Questions and answers on a nanobody against a plant carboxylesterase

The target is putative carboxylesterase 12 from Mesangiospermae, and the sequence shown may be only one domain of it. The binder is a nanobody, a single antibody domain that reaches its target mainly through three loops, CDR1, CDR2 and CDR3. Residues are counted sequentially along each chain as shown, not by an antibody numbering scheme.

Target sequence: MVCQKKLVDEVSGWLRIFDDGSVDRTWTGPPEVKFMAESVPPHEDFLDGVATRDVVADPNSGLKVRIYLPEKKADSSYDKMPVVIHFHGGGFCISRADWYMYYSTYAKLAASAGAIVVSVYLRLAPEHRLPAPCHDGYAALLWLRSLARGDSHEEWLNSHADFTRVFLIGDSSGGNIVHQVASMAGDAD

Starting nanobody: EVQLVESGGGTVQPGGSLRLSCEVSGTSISTSVVGWDRQAPGKQRELVATISSDGSTTYADSVKGRFAISRDKDKNTVYLEMNNLKPEDTAVYYCDVFERVSYNMFRLGSWGQGTQVTVSS

In silico complex, binder last:
């Protein structure tokens, strides 16, 4: 007899949690918004002024980021770009960095601001309860520092990033992560 | 310019203790978050401990109860007391000051050279 699992909780269909601890996130929303939750594959060719790649920043934990690299203009007066670390929303329990809604927004931000965007694939509840996504955010900041130190290497960031201008941004629960990571990393004057 | 000088590393047996020091110049630890990170050979850097400007501390789960971070504002120095050391604590330990420029902006430009801690079995 196959063991039947029972639904014990859900977040409006986006996340279903079963009594054996397993989860289901296969639903991508109602038809009119389904495209917003579709994963966009990385593309290293420049499309609309931006290239993207996924990088495993910490192979042991699996910390993963999506990098958006804007295409430089022919004027080479400014060789290095600020870096924006992005934390996605979804209540700490749904969404992904590679969803179209984030791709469309952060590809535009990268191209229009001339900034490298580093969007973090956050660990999600219930598999990874708080403060796990906050630690992911802090780990991403530490990873960028390791690149700046020369303790590690990432081709796009080491070639193009100005590590003296690093910004944190986030939407919804991602904004909470910005607050938590910034508090872990320093007080503002 | 910000300079950080780590010291106090060395070789100890399992169960032993060490105290690391980080002397900071060019900025005040009273208005900064100061942390200790470590990197073992072949592994990614990991957070060990932080102390914020108000004295609040955080610790990685792997070191809670064994390590204690503290500071001396008069000497602009941060310490990491490491007790009950284990072979898995072997790493280069780095002191860092995250220079927070504004609510959400950082400079990632300066840190020390690190101090080696070796726990031999």
């Amino acid at each position: 007899m196959v063991c039947q699992k029972k639904l014990v909780d859900e977040v409006s269909g986006w996340l279903r949690i079963f009594d054996d601890g397993s989860v289901d996130r296969t639903w991508t929303g109602p038809p009119e918004v389904k495209f917003m939750a579709e994963s966009v594959p990385p593309h290293e060719d420049f499309l609309d002024g931006v290239a993207t790649r996924d990088v495993v920043a910490d192979p042991n934990s699996g910390l993963k980021v999506r990098i958006y690299l804007p295409e430089k203009k022919a004027d080479s007066s400014y060789d290095k770009m600020p870096v924006v670390i992005h934390f996605h929303g979804g209540g700490f329990c749904i969404s992904r960095a590679d969803w179209y809604m984030y791709y469309s927004t952060y590809a535009k931000l990268a191209a229009s601001a001339g900034a490298i965007v580093v969007s973090v694939y956050l660990r999600l509840a219930p598999e990874h309860r708080l403060p796990a996504p906050c630690h992911d955010g802090y780990a991403a900041l530490l990873w960028l520092r390791s690149l700046a130190r020369g303790d590690s290497h990432e081709e796009w960031l080491n070639s193009h990033a100005d590590f003296t201008r690093v910004f944190l941004i986030g939407d919804s629960s991602g904004g909470n992560i910005v607050h938590q990571v910034a508090s872990m990393a320093g007080d503002a004057d | 310019e910000v300079q950080l000088v780590e010291s106090g590393g060395g070789t100890v047996q399992p169960g032993g203790s060490l105290r690391l020091s980080c002397e900071v110049s060019g900025t005040s630890i009273s208005t900064s978050v100061v942390g200790w990170d470590r990197q073992a050979p072949g592994k990614q850097r990991e957070l060990v401990a932080t102390i914020s400007s108000d004295g609040s501390t955080t610790y990685a789960d792997s070191v809670k109860g064994r390590f204690a971070i503290s500071r001396d504002k008069d000497k602009n120095t941060v310490y990491l007391e490491m007790n009950n050391l284990k072979p898995e604590d072997t790493a280069v330990y780095y002191c860092d000051v995250f220079e927070r420029v504004s609510y959400n902006m950082f400079r990632l430009g300066s840190w020390g050279q690190g101090t080696q801690v070796t726990v031999s079995s």

How does the starting design sit on the target? The model cannot place it with confidence, so no contact can be named for it. It is the first reference, and a mutation joins the reference only when the resulting design is predicted to bind better. Everything below, structures and outcomes alike, is computed by a structural model: plausible, but not verified by any measurement.

Does the p.Asn104Asp and p.Leu108Glu variant, with both mutations in CDR3, lose affinity for the target compared with the starting design?

Prediction: Yes, affinity is lost, and the reference stays as it was. Neither design has a trustworthy pose, so contacts cannot explain the result. Both mutations add negative charge, and p.Leu108Glu also removes a greasy side chain. One inference is that this stretch of CDR3 does better without added acid, but the two effects cannot be separated.

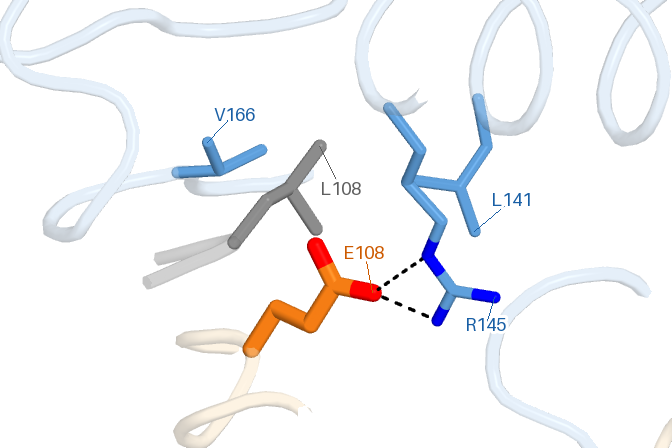
Close-up of p.Leu108Glu, with the old binder laid onto the new pose, the old side chain in gray, the new one in orange and target residues Leu141, Arg145 and Val166 in blue. Throughout, dashed lines are the polar contacts of just the one model drawn; the discussion ignores those that don't recur across predictions.

I hope you don't mind my asking, but do p.Val33Asn in CDR1 and p.Ser53Gly in CDR2 reduce how well the starting design holds onto the target?

Prediction: No, the hold becomes firmer, and both mutations enter the reference. The binder now has a readable pose. In it, Asn33 hydrogen-bonds to the target's Tyr138 and rests against its Ala185, while Gly53 makes no steady contact. Asparagine can form hydrogen bonds that valine's side chain cannot, which may help, but the mutations arrive together and neither can claim the gain.

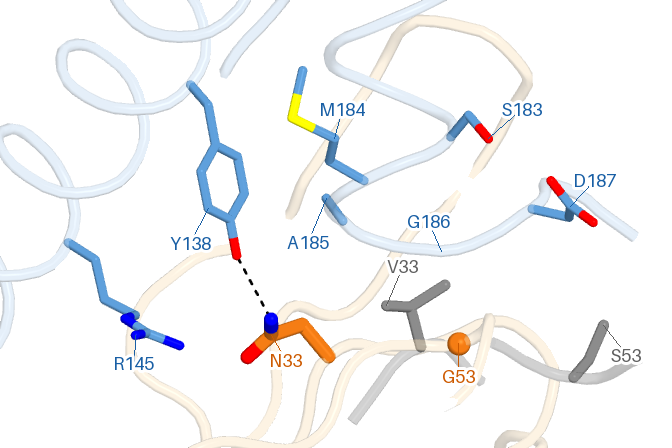
Close-up of p.Val33Asn and p.Ser53Gly, with target residues Tyr138, Arg145, Ser183, Met184, Ala185, Gly186 and Asp187 drawn.

Would you expect p.Arg100Thr, in CDR3, to help this binder engage the target?

Prediction: No, it should hinder engagement, so Arg100 stays in the reference. The arginine side chain hydrogen-bonds to the target backbone at Ala182 and Gly186, and lies against Ala182, Asp187 and Ala188. With threonine, the model no longer gives a dependable pose. Threonine is shorter and uncharged, so it probably cannot replace that reach.

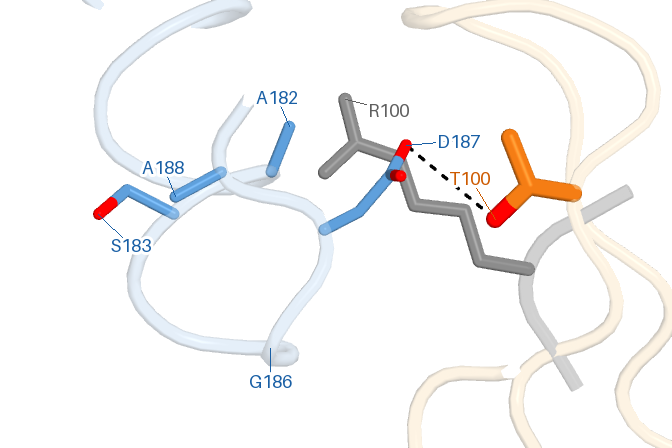
Close-up of p.Arg100Thr, with target residues Ala182, Ser183, Gly186, Asp187 and Ala188 drawn.

How does the pair p.Thr31Gly, in CDR1, and p.Phe98Val, in CDR3, look for binding?

Prediction: Unremarkable, with binding about the same as the reference, which keeps Thr31 and Phe98. On paper much is given up. Thr31 hydrogen-bonds to Asp187 of the target through both its backbone and its side chain, and Phe98 packs against Leu141, Leu142, Arg145 and Ala185. Neither replacement keeps a steady contact. The contacts do not explain why so little changes.

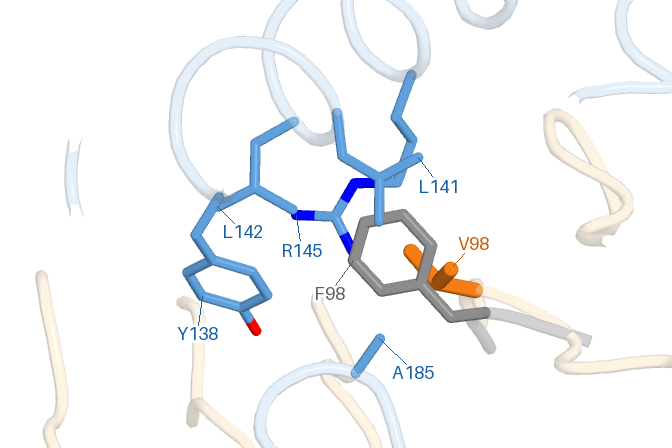
Close-up of p.Phe98Val, with target residues Tyr138, Leu141, Leu142, Arg145 and Ala185 drawn.

Summarise the binding consequence of the p.Phe98Ile variant for the target.

Prediction: Enhanced binding, and Ile98 enters the reference. Isoleucine touches less than phenylalanine did, keeping Leu141 and Arg145 but not Leu142 or Ala185. Elsewhere, the binder's Asn33 gains a hydrogen bond to Arg145, and its Asp96 comes to rest against Arg149. A smaller, still nonpolar side chain may suit this spot better than a bulky aromatic one, though that is an inference.

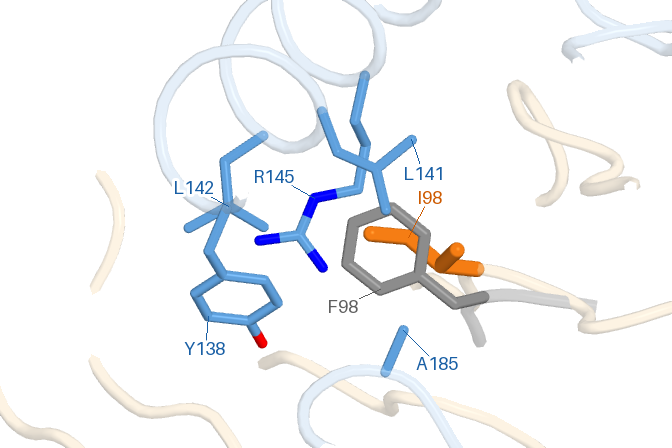
Close-up of p.Phe98Ile, with target residues Tyr138, Leu141, Leu142, Arg145 and Ala185 drawn.

If we make p.Asn33Ile in CDR1 and p.Met105Val in CDR3, do we lose affinity?

Prediction: No, we gain it, and both mutations are carried forward. Asn33 gives up its hydrogen bonds to Tyr138, Arg145 and the backbone of Ala185, while Ile33 packs on Tyr138 and Ala185. Val105 keeps Phe167 but leaves Arg165. Nearby, Ser32 now pairs backbone to backbone with Ala185, as Gly53 and Asp54 do with Met184. That new pairing may outweigh the lost bonds, but the share of each mutation is unknown.

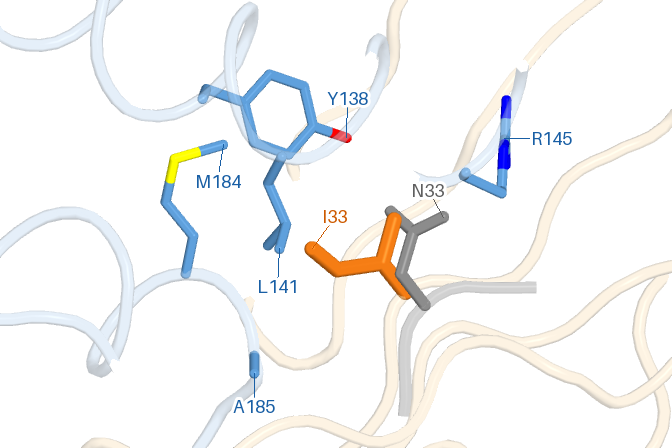
Close-up of p.Asn33Ile, with target residues Tyr138, Leu141, Arg145, Met184 and Ala185 drawn.

Does the p.Gly53Glu and p.Asp54Ala variant, changed at two neighbouring CDR2 positions, lose affinity for the target?

Prediction: Yes, affinity is lost, and the reference keeps Gly53 and Asp54. Both residues had backbone hydrogen bonds with Met184 of the target, and both bonds disappear, as does the one between Ser32 and Ala185. Glu53 only grazes Ala185, and Ala54 packs against that same residue. The lost backbone pairing is a likely reason, but blame cannot be divided between the two mutations.

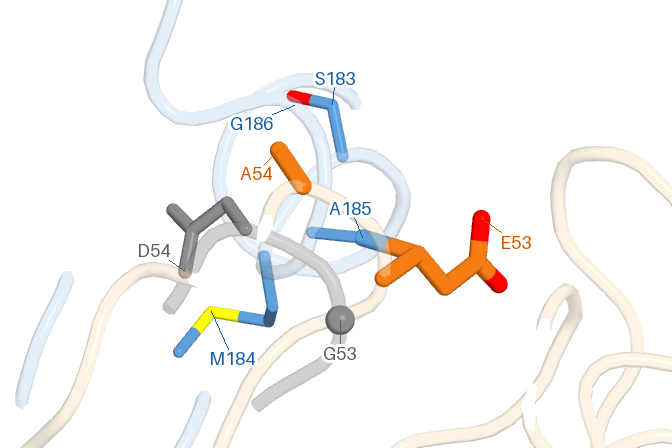
Close-up of p.Gly53Glu and p.Asp54Ala, with target residues Ser183, Met184, Ala185 and Gly186 drawn.

I hope you don't mind my asking, but do p.Ser32Gly in CDR1 and p.Asp96Thr in CDR3 reduce how well the binder holds onto the target?

Prediction: Yes, the hold is reduced, and neither mutation is kept. Gly32 preserves the backbone hydrogen bond with Ala185. Asp96, by contrast, had salt bridges to Arg145 and Arg149 of the target. Thr96 still touches both and hydrogen-bonds to Arg145, but it has no charge. Losing a negative charge opposite two positive ones is a plausible cause, though the pair was not tested apart.

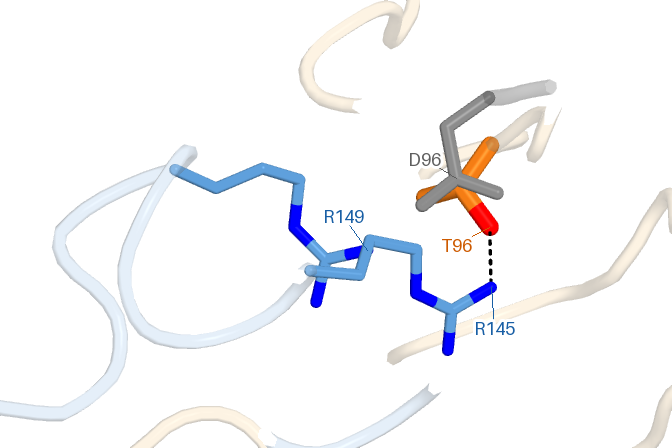
Close-up of p.Asp96Thr, with target residues Arg145 and Arg149 drawn.

Would you expect p.Ser32Met in CDR1 and p.Gly53Phe in CDR2 to help this binder engage the target?

Prediction: No, they should hinder engagement by a large margin, and the reference is unchanged. Phe53 gains broad packing, from Ser183 through Ala188 of the target. Yet the backbone hydrogen bonds of Ser32, Gly53 and Asp54 all vanish, and Met32 hardly meets Ala185. The inference is that added bulk does not repay the lost backbone pairing, whichever mutation is more at fault.

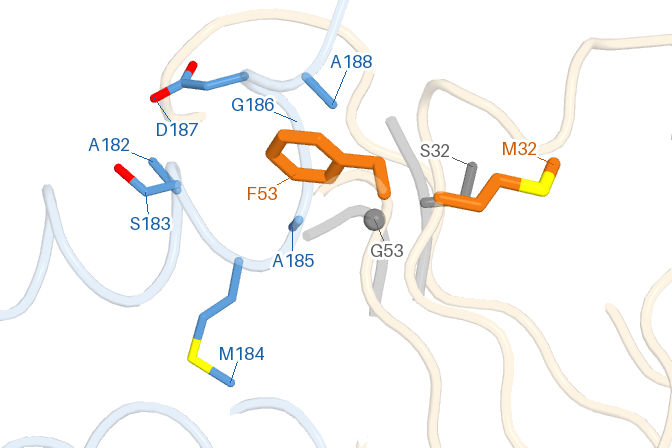
Close-up of p.Ser32Met and p.Gly53Phe, with target residues Ala182, Ser183, Met184, Ala185, Gly186, Asp187 and Ala188 drawn.

How does p.Ser30Met, in CDR1, look for binding?

Prediction: Unremarkable, with binding about the same, so Ser30 remains in the reference. Serine and methionine alike only skim Ala185, Gly186 and Asp187 of the target. A side chain at the rim of the contact area probably has little to gain or lose from a change in size or polarity.

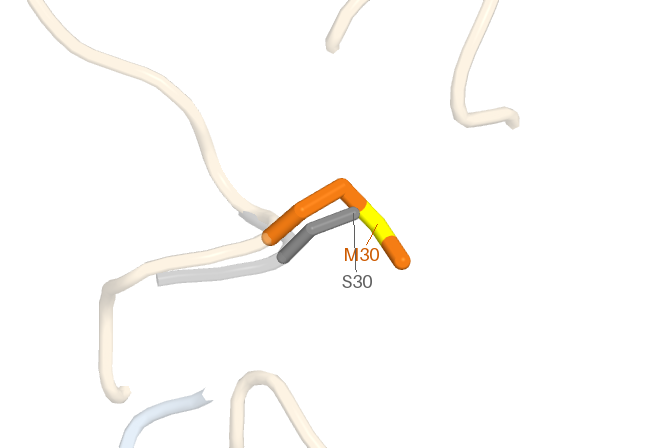
Close-up of p.Ser30Met, where no target residue is close enough to be drawn.

Summarise the binding consequence of the p.Ser52Leu variant, a single mutation in CDR2.

Prediction: Greatly enhanced binding, and Leu52 joins the reference. Ser52 hydrogen-bonded to Tyr138 and packed on Met184 of the target, and Leu52 keeps only the Met184 contact. Around it, Ile33 also reaches Met184, Phe106 meets Ala182 and Leu108 meets Leu141, while Asp54 loses its contacts with Met184. A greasy leucine likely suits the nonpolar methionine better than a polar serine does.

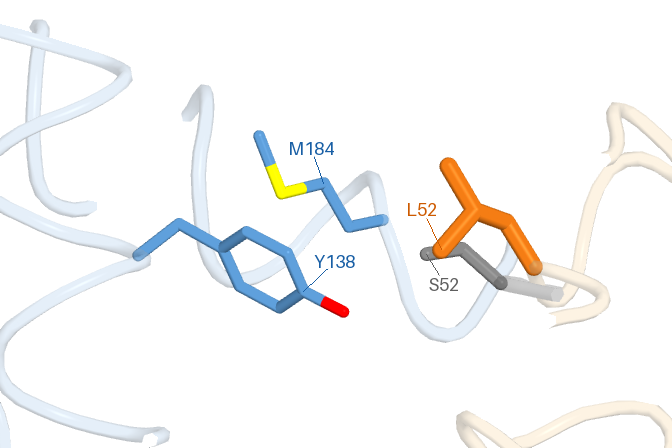
Close-up of p.Ser52Leu, with target residues Tyr138 and Met184 drawn.

If we make p.Ser32Ala in CDR1 and p.Thr50Leu in CDR2, do we lose affinity?

Prediction: Yes, affinity falls, and both mutations are dropped. Leu50 does pack on Tyr138, which Thr50 scarcely reached. But Ala32 loses the backbone hydrogen bond with Ala185, Arg100 loses its bond to the backbone of Asp187, and Phe106 leaves Ala182. These losses may outweigh the new packing, though the contacts do not show which mutation causes them.

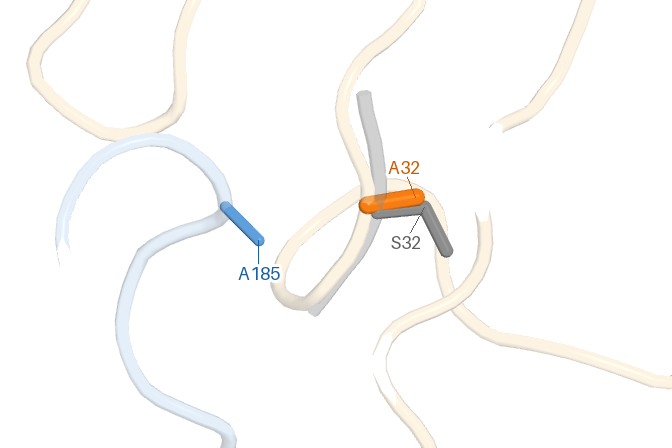
Close-up of p.Ser32Ala, with target residue Ala185 drawn.

Does the p.Phe106Asn and p.Leu108Met variant, with both mutations in CDR3, lose affinity for the target?

Prediction: Yes, much affinity is lost, and the reference stands. Phe106 packs on Leu141, Leu168 and Ala182 and pairs through its backbone with Val166. Leu108 packs on Leu141, Leu144, Phe163 and Val166 and pairs with the backbone of Phe163. With both replaced, no dependable pose remains. Polar asparagine looks ill-suited to such nonpolar surroundings, but the part played by methionine, itself nonpolar, is unclear.

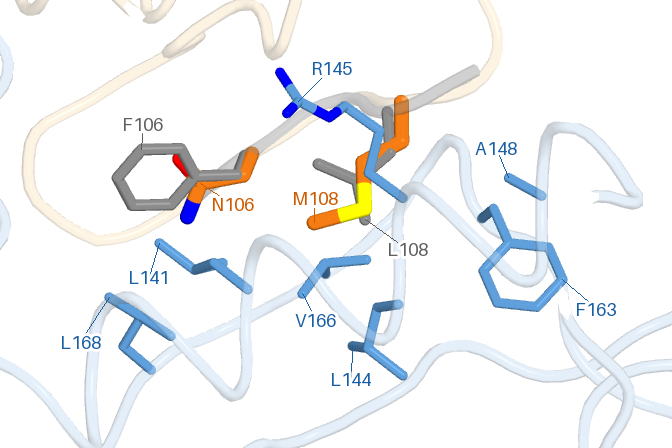
Close-up of p.Phe106Asn and p.Leu108Met, with target residues Leu141, Leu144, Arg145, Ala148, Phe163, Val166 and Leu168 drawn.

I hope you don't mind my asking, but do p.Arg107His and p.Gly109Arg, both in CDR3, reduce how well the binder holds onto the target?

Prediction: No, the hold becomes firmer, and both mutations enter the reference. His107 packs on Thr164 of the target just as Arg107 did. Arg109 is the visible newcomer: its side chain hydrogen-bonds to the backbone of Ala148 and packs on Phe163 and Thr164, where glycine had no steady contact. That added reach may explain the gain, although the two mutations are not separated.

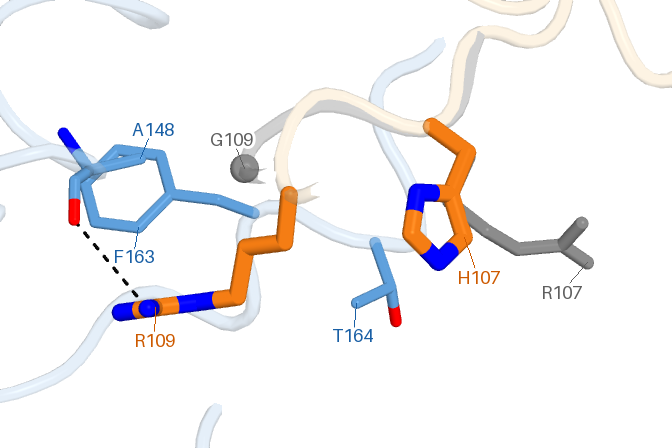
Close-up of p.Arg107His and p.Gly109Arg, with target residues Ala148, Phe163 and Thr164 drawn.

Would you expect p.Leu52Trp and p.Gly53Trp, side by side in CDR2, to help this binder engage the target?

Prediction: No, they should hinder engagement severely, and the reference keeps Leu52 and Gly53. Trp52 packs on Tyr138 and Met184, and Trp53 on Val181, Met184 and Ala185. In exchange, Gly53 and Ser32 lose their backbone hydrogen bonds, and Ile33 leaves Met184 and Ala185. Two large aromatic rings probably crowd out the neighbouring contacts, though either one could be chiefly responsible.

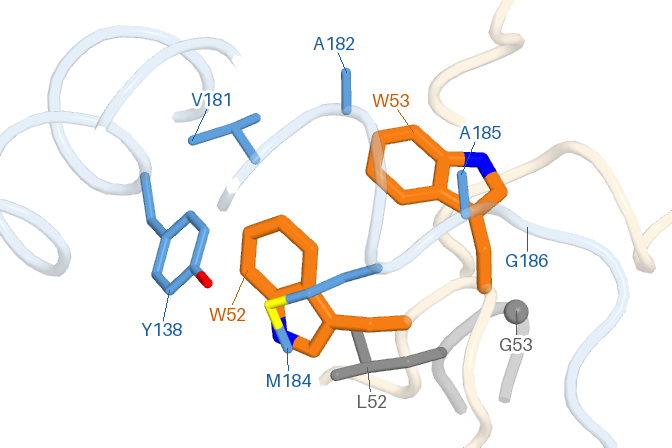
Close-up of p.Leu52Trp and p.Gly53Trp, with target residues Tyr138, Val181, Ala182, Met184, Ala185 and Gly186 drawn.

How does the pair p.Ile98Phe and p.His107Arg, both in CDR3, look for binding?

Prediction: Poor; binding deteriorates sharply, and neither mutation is kept. Phe98 touches Leu141 as well as Arg145, and Arg107 adds a hydrogen bond to the backbone of Thr164. The one listed loss is Arg109's hydrogen bond to the backbone of Ala148. Those contacts do not account for so large a drop.

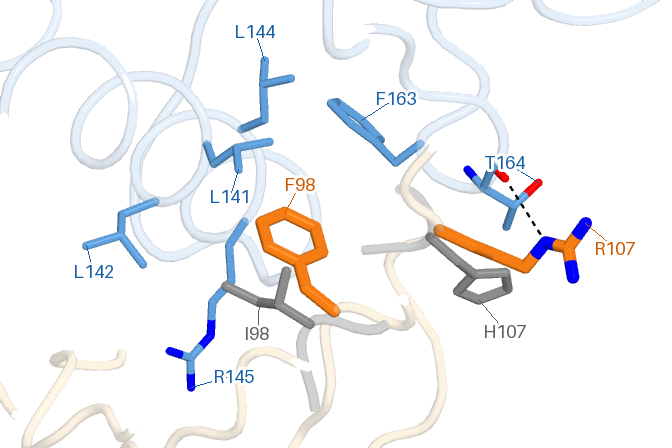
Close-up of p.Ile98Phe and p.His107Arg, with target residues Leu141, Leu142, Leu144, Arg145, Phe163 and Thr164 drawn.

Summarise the binding consequence of the p.Ile98Phe variant when it is made alone.

Prediction: Reduced binding, so Ile98 stays in the reference. Phe98 packs on Leu141, Leu142 and Arg145, where Ile98 meets only Arg145, and the backbone of Val97 gains a hydrogen bond to Arg145. More contact, then, accompanies a weaker predicted result, and the contacts do not say why. Phenylalanine may simply be too bulky here.

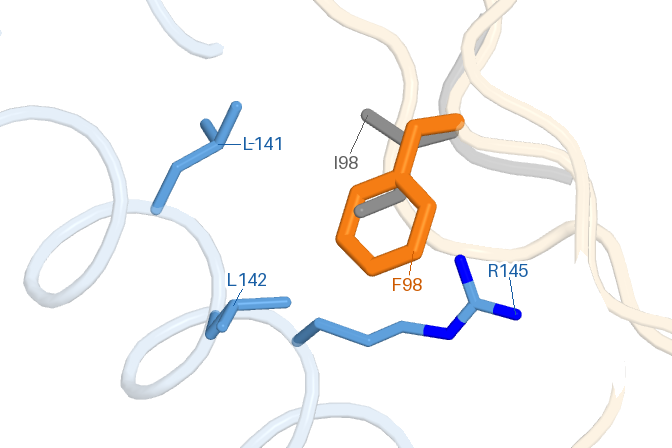
Close-up of p.Ile98Phe, with target residues Leu141, Leu142 and Arg145 drawn.

Which design comes out on top? It is the reference set when p.Arg107His and p.Gly109Arg were added, and it is predicted to bind far better than the starting design. Relative to that start it carries p.Val33Ile, p.Ser52Leu, p.Ser53Gly, p.Phe98Ile, p.Met105Val, p.Arg107His and p.Gly109Arg, and its modelled pose is confident.

Final nanobody: EVQLVESGGGTVQPGGSLRLSCEVSGTSISTSIVGWDRQAPGKQRELVATILGDGSTTYADSVKGRFAISRDKDKNTVYLEMNNLKPEDTAVYYCDVIERVSYNVFHLRSWGQGTQVTVSS

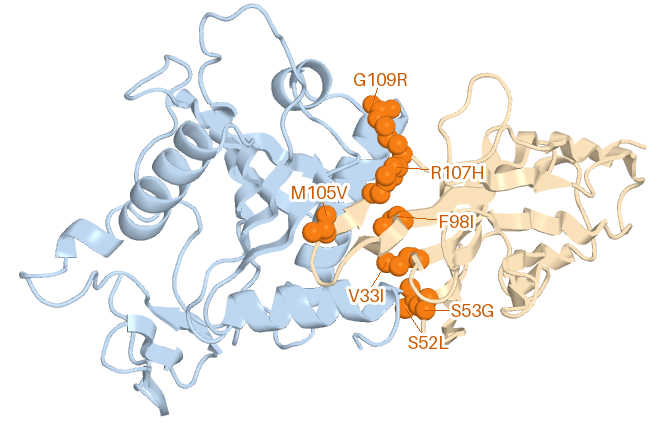
The whole final complex, with the target in pale blue, the binder in pale orange and the side chains that differ from the start shown as orange spheres.

What, then, does this target want from a binder? The predictions favor small or medium nonpolar side chains where CDR1 and CDR2 meet Met184 and Ala185. Leucine at 52 has the clearest support, since it was tested alone. Isoleucine at 33 looks suitable, but it arrived with another mutation. Glycine is favored at 53: glutamate, phenylalanine and tryptophan all appeared in weaker variants, though always with a partner. Ser32 is also best left alone, with the same caveat.

In CDR3, the predictions favor keeping Arg100, whose side chain holds the target backbone around Ala182 to Asp187, and isoleucine rather than phenylalanine at 98. An acid at 96 suits Arg145 and Arg149, and nonpolar Phe106 and Leu108 suit the greasy surface around Leu141 and Val166. Arginine at 109 looks useful near Ala148. The evidence for 96, 106, 108 and 109 comes from paired mutations, so it is less certain.

What is best avoided? The predictions advise against bulky aromatics at 52 and 53 together, against shortening Arg100, and against judging a mutation by how much it touches, since several variants gained packing and were still expected to bind less well.